# A binder for an archaeal acyl-CoA thioesterase: reading the interface residue by residue

The target is an acyl-CoA thioesterase from Archaea, a member of a family of enzymes that cut the thioester bond of acyl-CoA. The chain used here may be one domain of the full protein.

Target sequence: MFSSTTEQRVYYADTDHGGVAYYASYLRRFEVGRTELLRELGIEQGELDREGILLPVVEVKCEYKSPALYNDIILIETSIMKIGNKSITFSYGILRKEGRKLLAQGHTVNVFAKGTSSTEIPPDIRKKLEKS

The binder is a 65-residue miniprotein.

Starting design: GLSFESKREAARKVVREILNGEDDVEVEVDRDRRSVTLRFPFNGDLTVEKADRVMQEVVKIFFGS

Computed backbone of the complex, before any changes:
């Protein structure tokens, strides 16, 4: 199973009321993780956008275990959980780097879209996803 | 605090505000696992930013204290 890890720092702007980040924009961090995972597989989001192919989210789940803190270094560990006919399910873990404590975990379901219609995963993209 | 049903009502109100009533978003909360699931109709316009705002407000309502 292919996975990708990205490091990010939790900044004060990511926190509320003096440095606790219960709501550290984890969905945005999930987006970073899947973007980097796809890039590592040779699938660039910008190129897909120019070809009129979008990857909208239709489901997101987040389980909140412990808060992130100001100045934490977090790890965003992303993997592919399922490859459907028109969709990918990505799995995510958000860990505090120090001690690798799991702070949050979840998944997204992303659908391949062209215009306002869903579309099958393009064959060249599917080959790249399945090499993982 | 608020009852689970009062929190669900508050969540519905906030979701409608953020989405301006445009999207049919399902919100599922599991208090025991401290998880929130959002499901969106496919229509091509919903952004990660809007989804993140909805998620953050729902989490605040159910788990912010």
């Amino acid at each position: 199973m292919f996975s990708s890890t990205t490091e990010q720092r939790v900044y004060y702007a990511d926190t509320d009321h003096g440095g606790v980040a219960y709501y550290a924009s984890y969905l945005r961090r999930f987006e970073v993780g899947r973007t980097e995972l796809l890039r590592e597989l040779g699938i660039e989001q910008g190129e897909l956008d120019r070809e009129g192919i979008l990857l909208p989210v239709v489901e997101v789940k987040c389980e909140y275990k412990s808060p992130a803190l100001y100045n934490d270094i977090i790890l965003i560990e992303t993997s592919i959980m399922k490859i459907g006919n028109k969709s990918i399910t990505f799995s995510y873990g958000i860990l505090r780097k120090e001690g690798r404590k799991l702070l949050a975990q979840g998944h997204t379901v992303n659908v391949f879209a062209k215009g306002t219609s869903s579309t099958e995963i393009p064959p060249d993209i599917r080959k790249k996803l399945e090499k993982s | 605090g608020l009852s689970f049903e009062s929190k669900r009502e508050a969540a519905r109100k906030v979701v409608r505000e953020i989405l301006n009533g445009e999207d049919d978003v399902e919100v599922e909360v599991d208090r025991d696992r401290r998880s929130v699931t959002l499901r969106f109709p496919f229509n091509g316009d919903l952004t990660v930013e809007k989804a993140d705002r909805v998620m953050q407000e729902v989490v605040k309502i159910f788990f912010g204290s």

How does it sit? Its second strand pairs with a target strand running from Val58 to Tyr64, through backbone hydrogen bonds from binder residues Arg34, Val36, Leu38 and Phe40. Next to that strand, binder Phe42 reaches from a loop to target Pro56, Ala113, Thr116, Ser117 and Ser118. The binder's second helix lies over target Tyr23, Ser25, Leu27, Arg28 and Glu31.

All structures and effects described here are computed by a prediction model, not measured, and real binding may differ. Each candidate is compared with the baseline, meaning the best design so far.

## Helix 2 and the target's tyrosines

Problem: The first candidate carries V59A. Binder Val59, on helix 2, packs against target Tyr23 and Tyr64. What happens when this side chain shrinks?

Solution: V59A is predicted to be advantageous, and it becomes the new baseline. Ala59 still touches both tyrosines. Elsewhere, binder Val36 now reaches Tyr64, Phe42 reaches Val58, and the backbone of Phe63 hydrogen-bonds to Tyr23. A likely reason is that the smaller side chain lets the surrounding residues settle closer to the target.

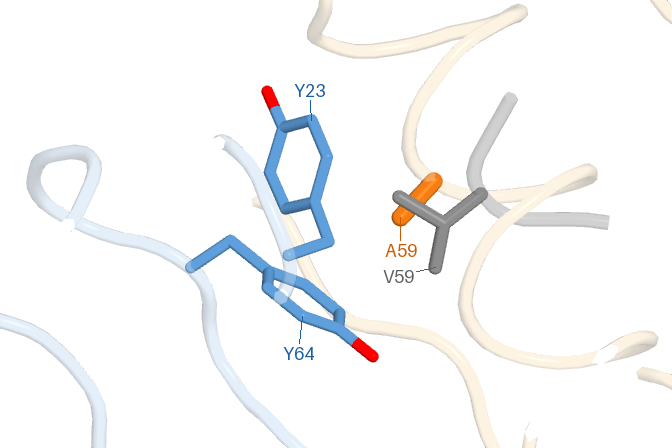
Close-up of V59A, with the old side chain in gray, the new one in orange and target residues Tyr23 and Tyr64 in blue. These views use one predicted model apiece and draw its polar contacts as dashes; some don't hold up in repeat predictions, and the text doesn't count them.

Problem: The next candidate is V36I + F42L. Val36, in the middle of strand 2, pairs with target Cys62 through its backbone and packs on Tyr64. Phe42 packs on Pro56, Val58, Ala113, Thr116, Ser117 and Ser118. Can both positions take a different nonpolar side chain?

Solution: The pair is predicted to be neutral, so the baseline stays. Ile36 keeps every contact of Val36. Leu42 holds on to Pro56, Ser117 and Ser118 and picks up Val111, but leaves Val58, Ala113 and Thr116. Both replacements remain nonpolar, which probably explains why so little changes.

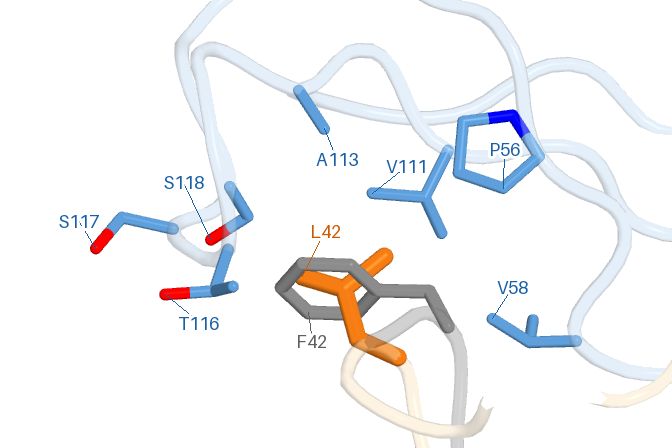
Close-up of F42L, with target residues Pro56, Val58, Val111, Ala113, Thr116, Ser117 and Ser118.

Problem: Near the end of helix 2, binder Phe63 packs on target Tyr23 and Tyr64, while its backbone hydrogen-bonds to Tyr23. Is a flexible, non-aromatic side chain enough here, as in F63M?

Solution: Predicted affinity falls, and the mutation is not kept. Met63 retains the backbone hydrogen bond and the packing on Tyr23 but no longer packs on Tyr64, and binder Val36 also leaves that tyrosine. The likely loss is the flat aromatic ring, which suits a tyrosine-rich surface.

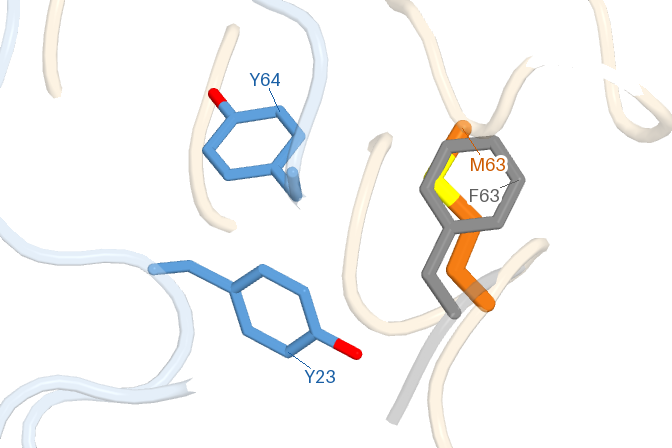
Close-up of F63M, with target residues Tyr23 and Tyr64.

Problem: D52T + K60I alters two polar residues of helix 2. Asp52 packs on target Ser25 and Leu27, and its side chain hydrogen-bonds to the backbone of Leu27 and Arg28. Lys60 forms a salt bridge with Asp16 and packs on Tyr23. What if both charges go?

Solution: This candidate is predicted to be deleterious, and the baseline stands. Thr52 makes only fleeting contact with Leu27 and Arg28, and Ile60 has no lasting contact with the target. The lost polar and charged contacts probably matter, but the two mutations came together, so neither can be blamed alone.

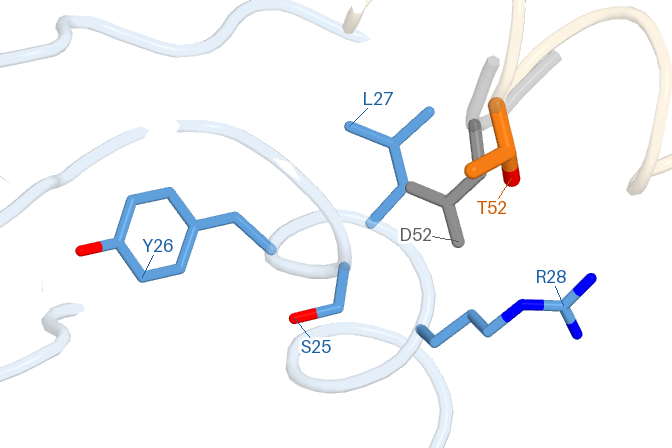
Close-up of D52T, with target residues Ser25, Tyr26, Leu27 and Arg28.

Problem: Here Lys60 changes by itself, in K60F. In the baseline it pairs with target Asp16 and packs on Tyr23. Does an aromatic ring serve as well as the charge?

Solution: K60F is predicted to be tolerated, with no change of baseline. Phe60 only grazes Tyr23 and the salt bridge to Asp16 is gone, while binder Glu49 gains a salt bridge with Arg28. That new charge pair may offset the old one. The result suggests that Lys60 is not essential, though it does not test isoleucine alone.

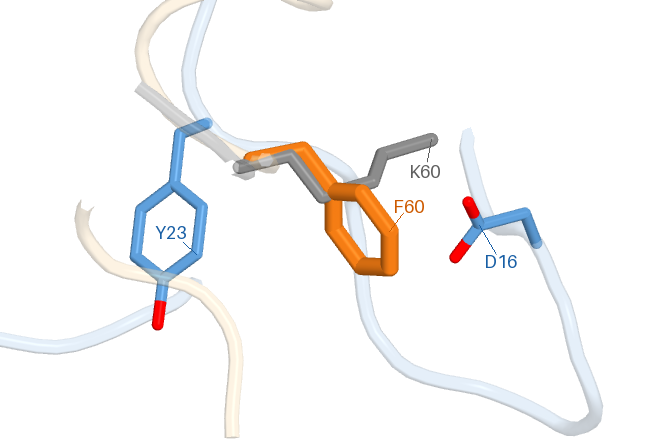
Close-up of K60F, with target residues Asp16 and Tyr23.

## The loop after strand 2

Problem: F42L returns, now joined by Q56E. Phe42 has the same broad set of neighbors as before, from Pro56 and Val58 to Ser118. Gln56, on helix 2, packs on target Tyr23 and hydrogen-bonds to Ser25. Does a negative charge at position 56 disturb this?

Solution: Predicted affinity stays level, and the baseline is unchanged. Leu42 keeps Pro56, Thr116, Ser117 and Ser118 and adds Val111. Glu56 still packs on Tyr23 and hydrogen-bonds to Ser25, now to its backbone as well. Glutamate is close to glutamine in size, which may be why it fits. Some contacts elsewhere disappear, including the backbone hydrogen bond from Phe63 to Tyr23.

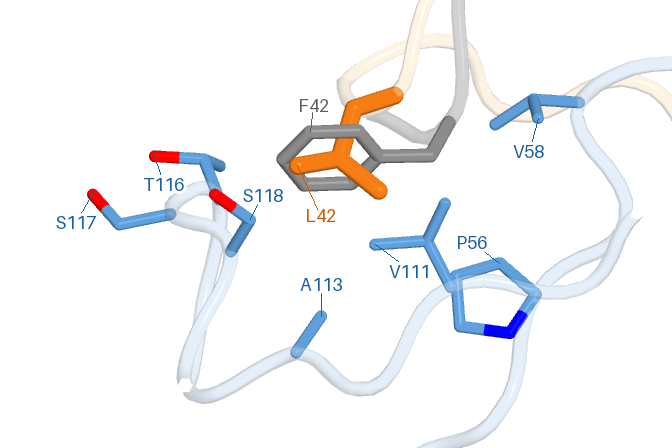
Close-up of F42L, with target residues Pro56, Val58, Val111, Ala113, Thr116, Ser117 and Ser118.

Problem: F42L + A51Q pairs the same loop mutation with a helix 2 position. Ala51 barely meets target Leu27, whereas Phe42 is well buried among its loop neighbors. Can a longer polar side chain at 51 find a partner?

Solution: It does, yet the candidate is predicted to be neutral and is not carried forward. The side chain of Gln51 hydrogen-bonds to the backbone of Val57, and Leu42 keeps Pro56, Thr116, Ser117 and Ser118. Strand 2 loses some packing at the same time, from Ser35, Val36 and Phe40, which may cancel the gain.

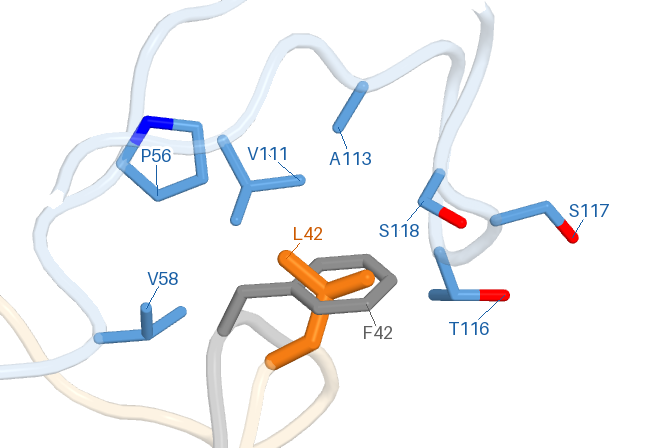
Close-up of F42L in the candidate that also carries A51Q, with target residues Pro56, Val58, Val111, Ala113, Thr116, Ser117 and Ser118.

Problem: T37I + G44P touches the strand and the loop together. Thr37 packs on target Glu59 and Lys61, and Gly44 has no steady contact with the target. What do a larger nonpolar side chain and a proline do?

Solution: Predicted affinity rises, and both mutations enter the new baseline. Ile37 rests on the same two residues as Thr37, while Pro44 packs on Ala113 and Thr116. Phe42 now touches Val111 but leaves Val58. Proline probably helps by offering nonpolar surface where glycine has no side chain, but the two changes are never separated, so the credit is shared.

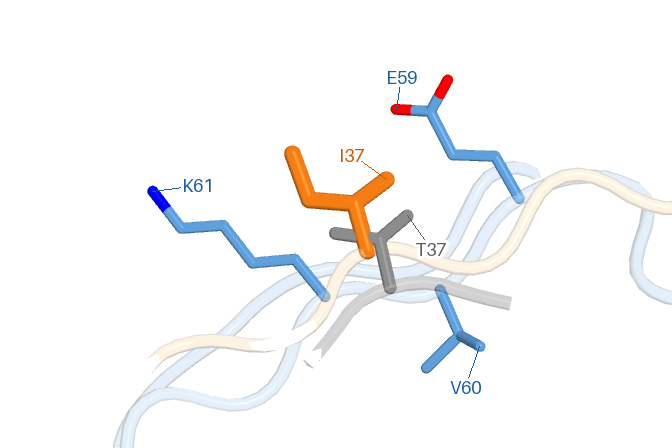
Close-up of T37I, with target residues Glu59, Val60 and Lys61.

## Strand 2, from its edge inward

Problem: Arg33 sits in the loop leading into strand 2 and only brushes target Glu63. Does R33F, which trades its positive charge for an aromatic ring, matter?

Solution: R33F is predicted to be tolerated, and the baseline holds. Phe33 brushes Glu63 just as lightly. A side chain with so little contact probably has little influence, whatever its charge.

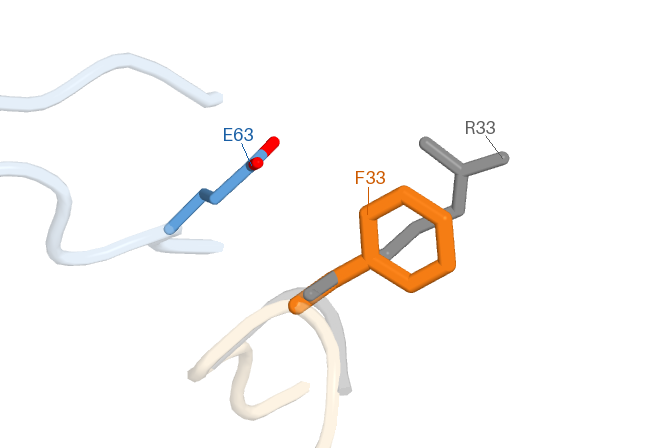
Close-up of R33F, with target residue Glu63.

Problem: One residue further on, Arg34 pairs with target Tyr64 backbone to backbone, and its side chain also hydrogen-bonds to the backbone of Tyr64. Leu46, in the loop before helix 2, barely meets Val57. What follows from R34E + L46V?

Solution: The candidate is predicted to be damaging and is set aside. Glu34 keeps the backbone pairing but loses the side-chain hydrogen bond, Val46 has no steady contact, and Pro44 no longer packs on Thr116. The reversed charge at 34, close to the target's acidic Glu63, is a plausible cause, though L46V may contribute.

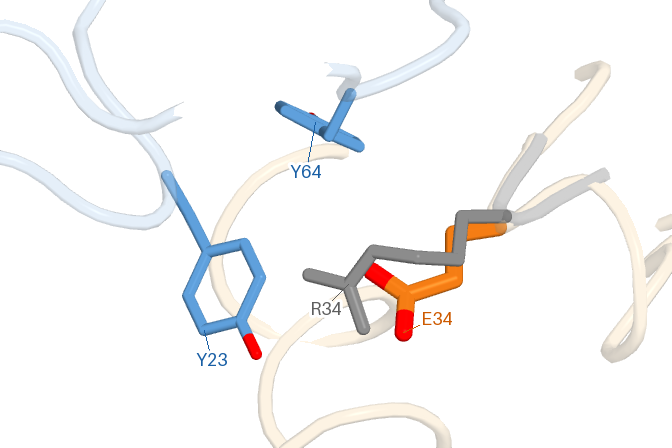
Close-up of R34E, with target residues Tyr23 and Tyr64.

Problem: A51Q now appears alone, in the newer baseline. Ala51 lightly touches target Leu27 and Val57. Does glutamine pay off without a second mutation?

Solution: No shift in affinity is predicted, and Ala51 stays. Gln51 packs on Val57 and its side chain hydrogen-bonds to that residue's backbone, but binder Phe40 stops packing on Val57. One contact may simply replace the other.

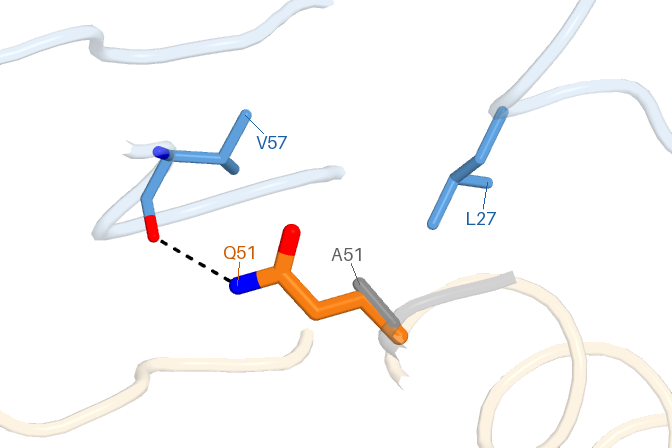
Close-up of A51Q, with target residues Leu27 and Val57.

Problem: S35I + F42L joins strand and loop. Ser35 packs on target Glu63, and Phe42 on Pro56, Val111, Ala113, Ser117 and Ser118. Is more nonpolar bulk on the strand useful?

Solution: The combination is predicted to be neutral and leaves the baseline as it was. Ile35 reaches Lys61 as well as Glu63, and Arg34 now packs on Tyr64. Leu42 gives up only Ala113, while Phe40 leaves Val57. These modest gains and losses may balance.

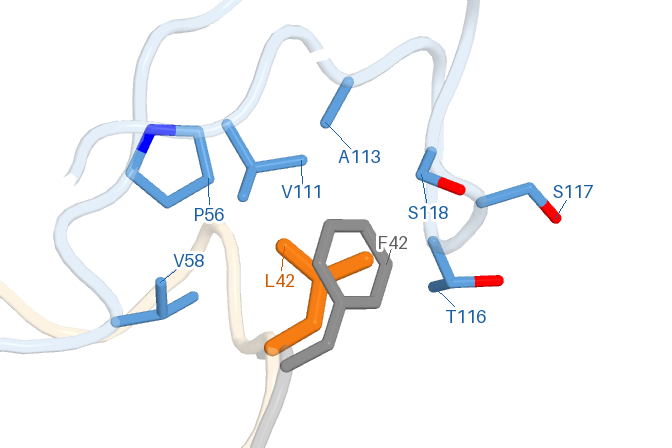
Close-up of F42L in the candidate that also carries S35I, with target residues Pro56, Val58, Val111, Ala113, Thr116, Ser117 and Ser118.

## Helix 2 and the loop together

Problem: F42L + E49D keeps the acid at position 49 but shortens it. Glu49 packs on target Arg28, and Phe42 fills its usual place near Pro56 and Val111. Does the shorter acid still serve?

Solution: It is predicted to be tolerated, with the baseline retained. Asp49 forms a salt bridge with Arg28, and Leu42 again loses only Ala113. The negative charge facing Arg28 is preserved, which likely explains the steady result.

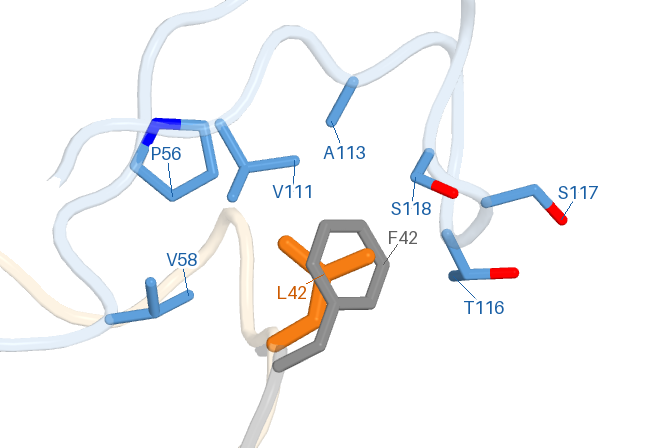
Close-up of F42L in the candidate that also carries E49D, with target residues Pro56, Val58, Val111, Ala113, Thr116, Ser117 and Ser118.

Problem: In the current baseline, Lys60 packs on target Tyr23 and has no salt bridge. What does K60E, a full charge reversal, do?

Solution: Predicted affinity barely moves, and Lys60 remains. Glu60 packs on Tyr23 as lysine did. With no charged partner engaged here, the sign of the charge probably counts for little.

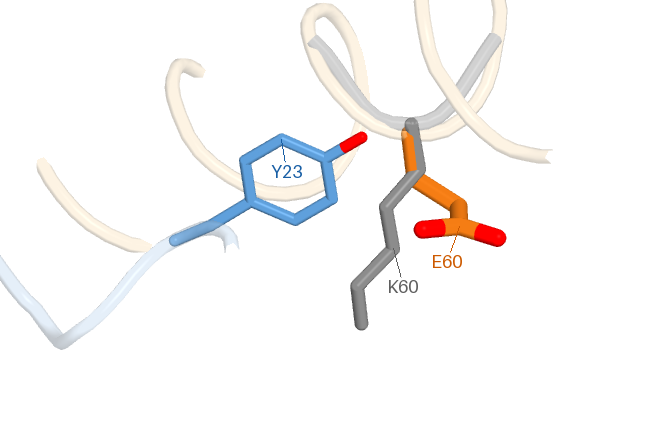
Close-up of K60E, with target residue Tyr23.

Problem: S35I is now tested alone. Ser35 packs on target Glu63. Does isoleucine help when nothing else changes?

Solution: It is predicted to be neutral, so serine stays. Ile35 again packs on both Lys61 and Glu63, and Arg34 touches Tyr64. The contacts look slightly richer, and they do not explain why no benefit follows.

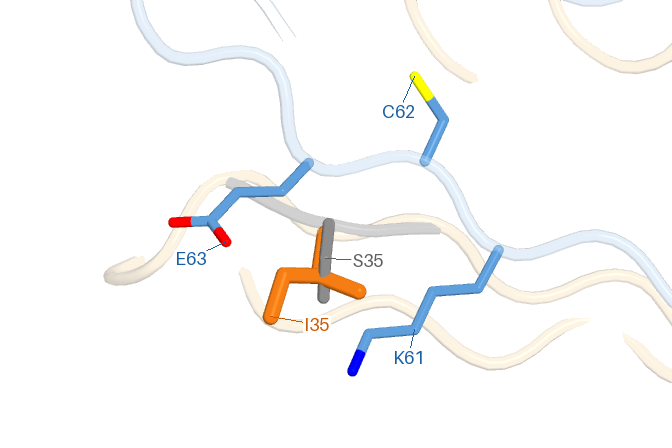
Close-up of S35I, with target residues Lys61, Cys62 and Glu63.

Problem: E49D also gets a trial of its own. Glu49 packs on target Arg28. Is aspartate any better by itself?

Solution: The mutation is predicted to be neutral, and the baseline keeps glutamate. Asp49 forms a salt bridge with Arg28, and binder Arg33 forms one with Glu63. Either acid can face the positive Arg28, which may be all this position needs.

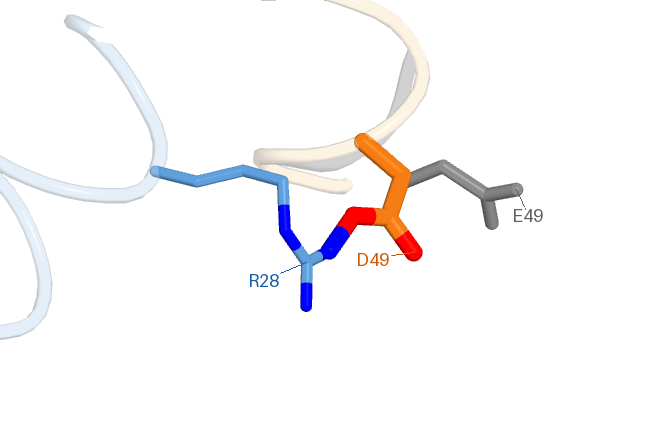
Close-up of E49D, with target residue Arg28.

Problem: What does F42L do without a companion? Phe42 packs on target Pro56, Val111, Ala113, Ser117 and Ser118.

Solution: Alone, it is predicted to be tolerated, and phenylalanine stays in the baseline. Leu42 keeps all of these neighbors except Ala113. A sizeable nonpolar side chain, aromatic or not, seems to be enough.

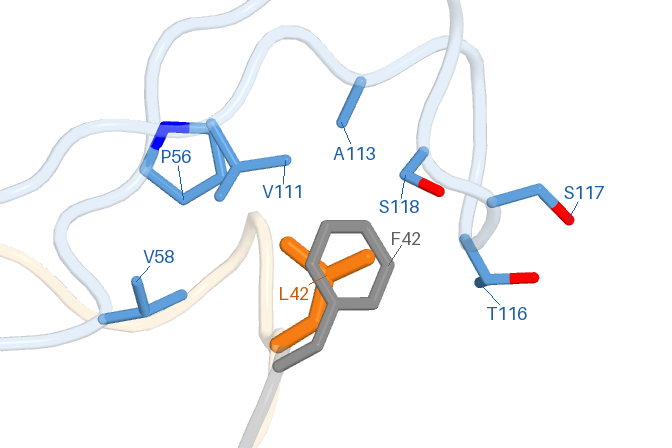
Close-up of F42L as a single mutation, with target residues Pro56, Val58, Val111, Ala113, Thr116, Ser117 and Ser118.

Problem: D52S + M55L changes two neighbors on the face of helix 2. Asp52 packs on target Ser25, Leu27 and Arg28, and its side chain hydrogen-bonds to the backbone of Leu27. Met55 packs on Leu27, Val60 and Cys62. Do smaller or stiffer replacements hold?

Solution: The pair is predicted to be neutral, and the baseline is not replaced. Ser52 still packs on Leu27 and Arg28 but loses the hydrogen bond, and Leu55 keeps only Cys62. The contacts thin out without a predicted cost, and they do not show why.

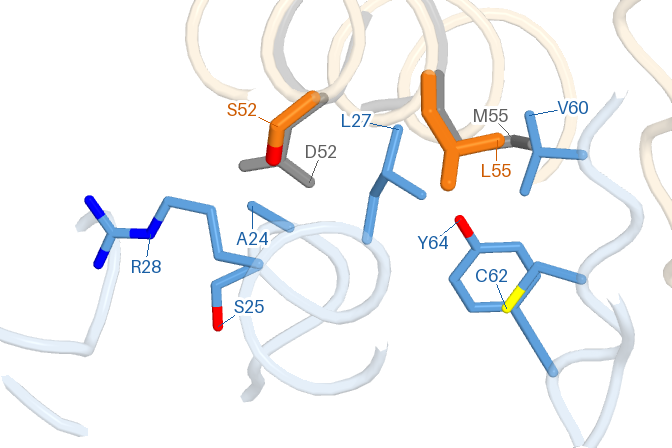
Close-up of M55L and D52S, with target residues Ala24, Ser25, Leu27, Arg28, Val60, Cys62 and Tyr64.

## The best design and what this target wants

The overall best is the starting design with V59A, T37I and G44P. It is predicted to be far better than the start, and the model places its interface with confidence.

Best design: GLSFESKREAARKVVREILNGEDDVEVEVDRDRRSVILRFPFNPDLTVEKADRVMQEVAKIFFGS

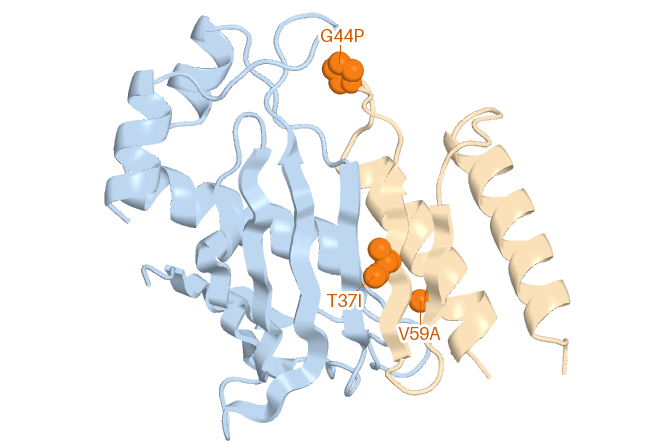
The whole final complex, with the target in pale blue, the binder in pale orange and the side chains that differ from the start as orange spheres.

The predictions favor a binder strand paired with target residues Val58 to Tyr64, a helix over Tyr23 to Glu31, and a nonpolar loop near Pro56, Val111 and Ala113.

Against Tyr23 and Tyr64, they favor a small residue at 59 and an aromatic one at 63, where methionine is predicted to cost affinity. On the strand, isoleucine at 37 goes with a gain, as does proline at 44, but only as a pair. Position 42 accepts phenylalanine or leucine in every combination tried. Position 36 accepts isoleucine, at least alongside F42L.

Arginine at 34 looks worth keeping, since glutamate there, together with L46V, is predicted to be harmful. At 52, aspartate is the safe choice: serine passes alongside M55L, while threonine fails alongside K60I. Lysine at 60 seems replaceable, as phenylalanine and glutamate are each tolerated alone. An acid at 49 suits Arg28, in either length.

Positions 33, 35 and 51 tolerate change without reward, even where new contacts form, and so does 56 in its one paired test. The predictions therefore favor spending effort on the tyrosine patch and the strand-loop region, and avoiding a loss of aromatic character at 63 or a negative charge at 34. Leu38, Arg39, Phe40 and Val48 also line the interface, but no substitution there is tested.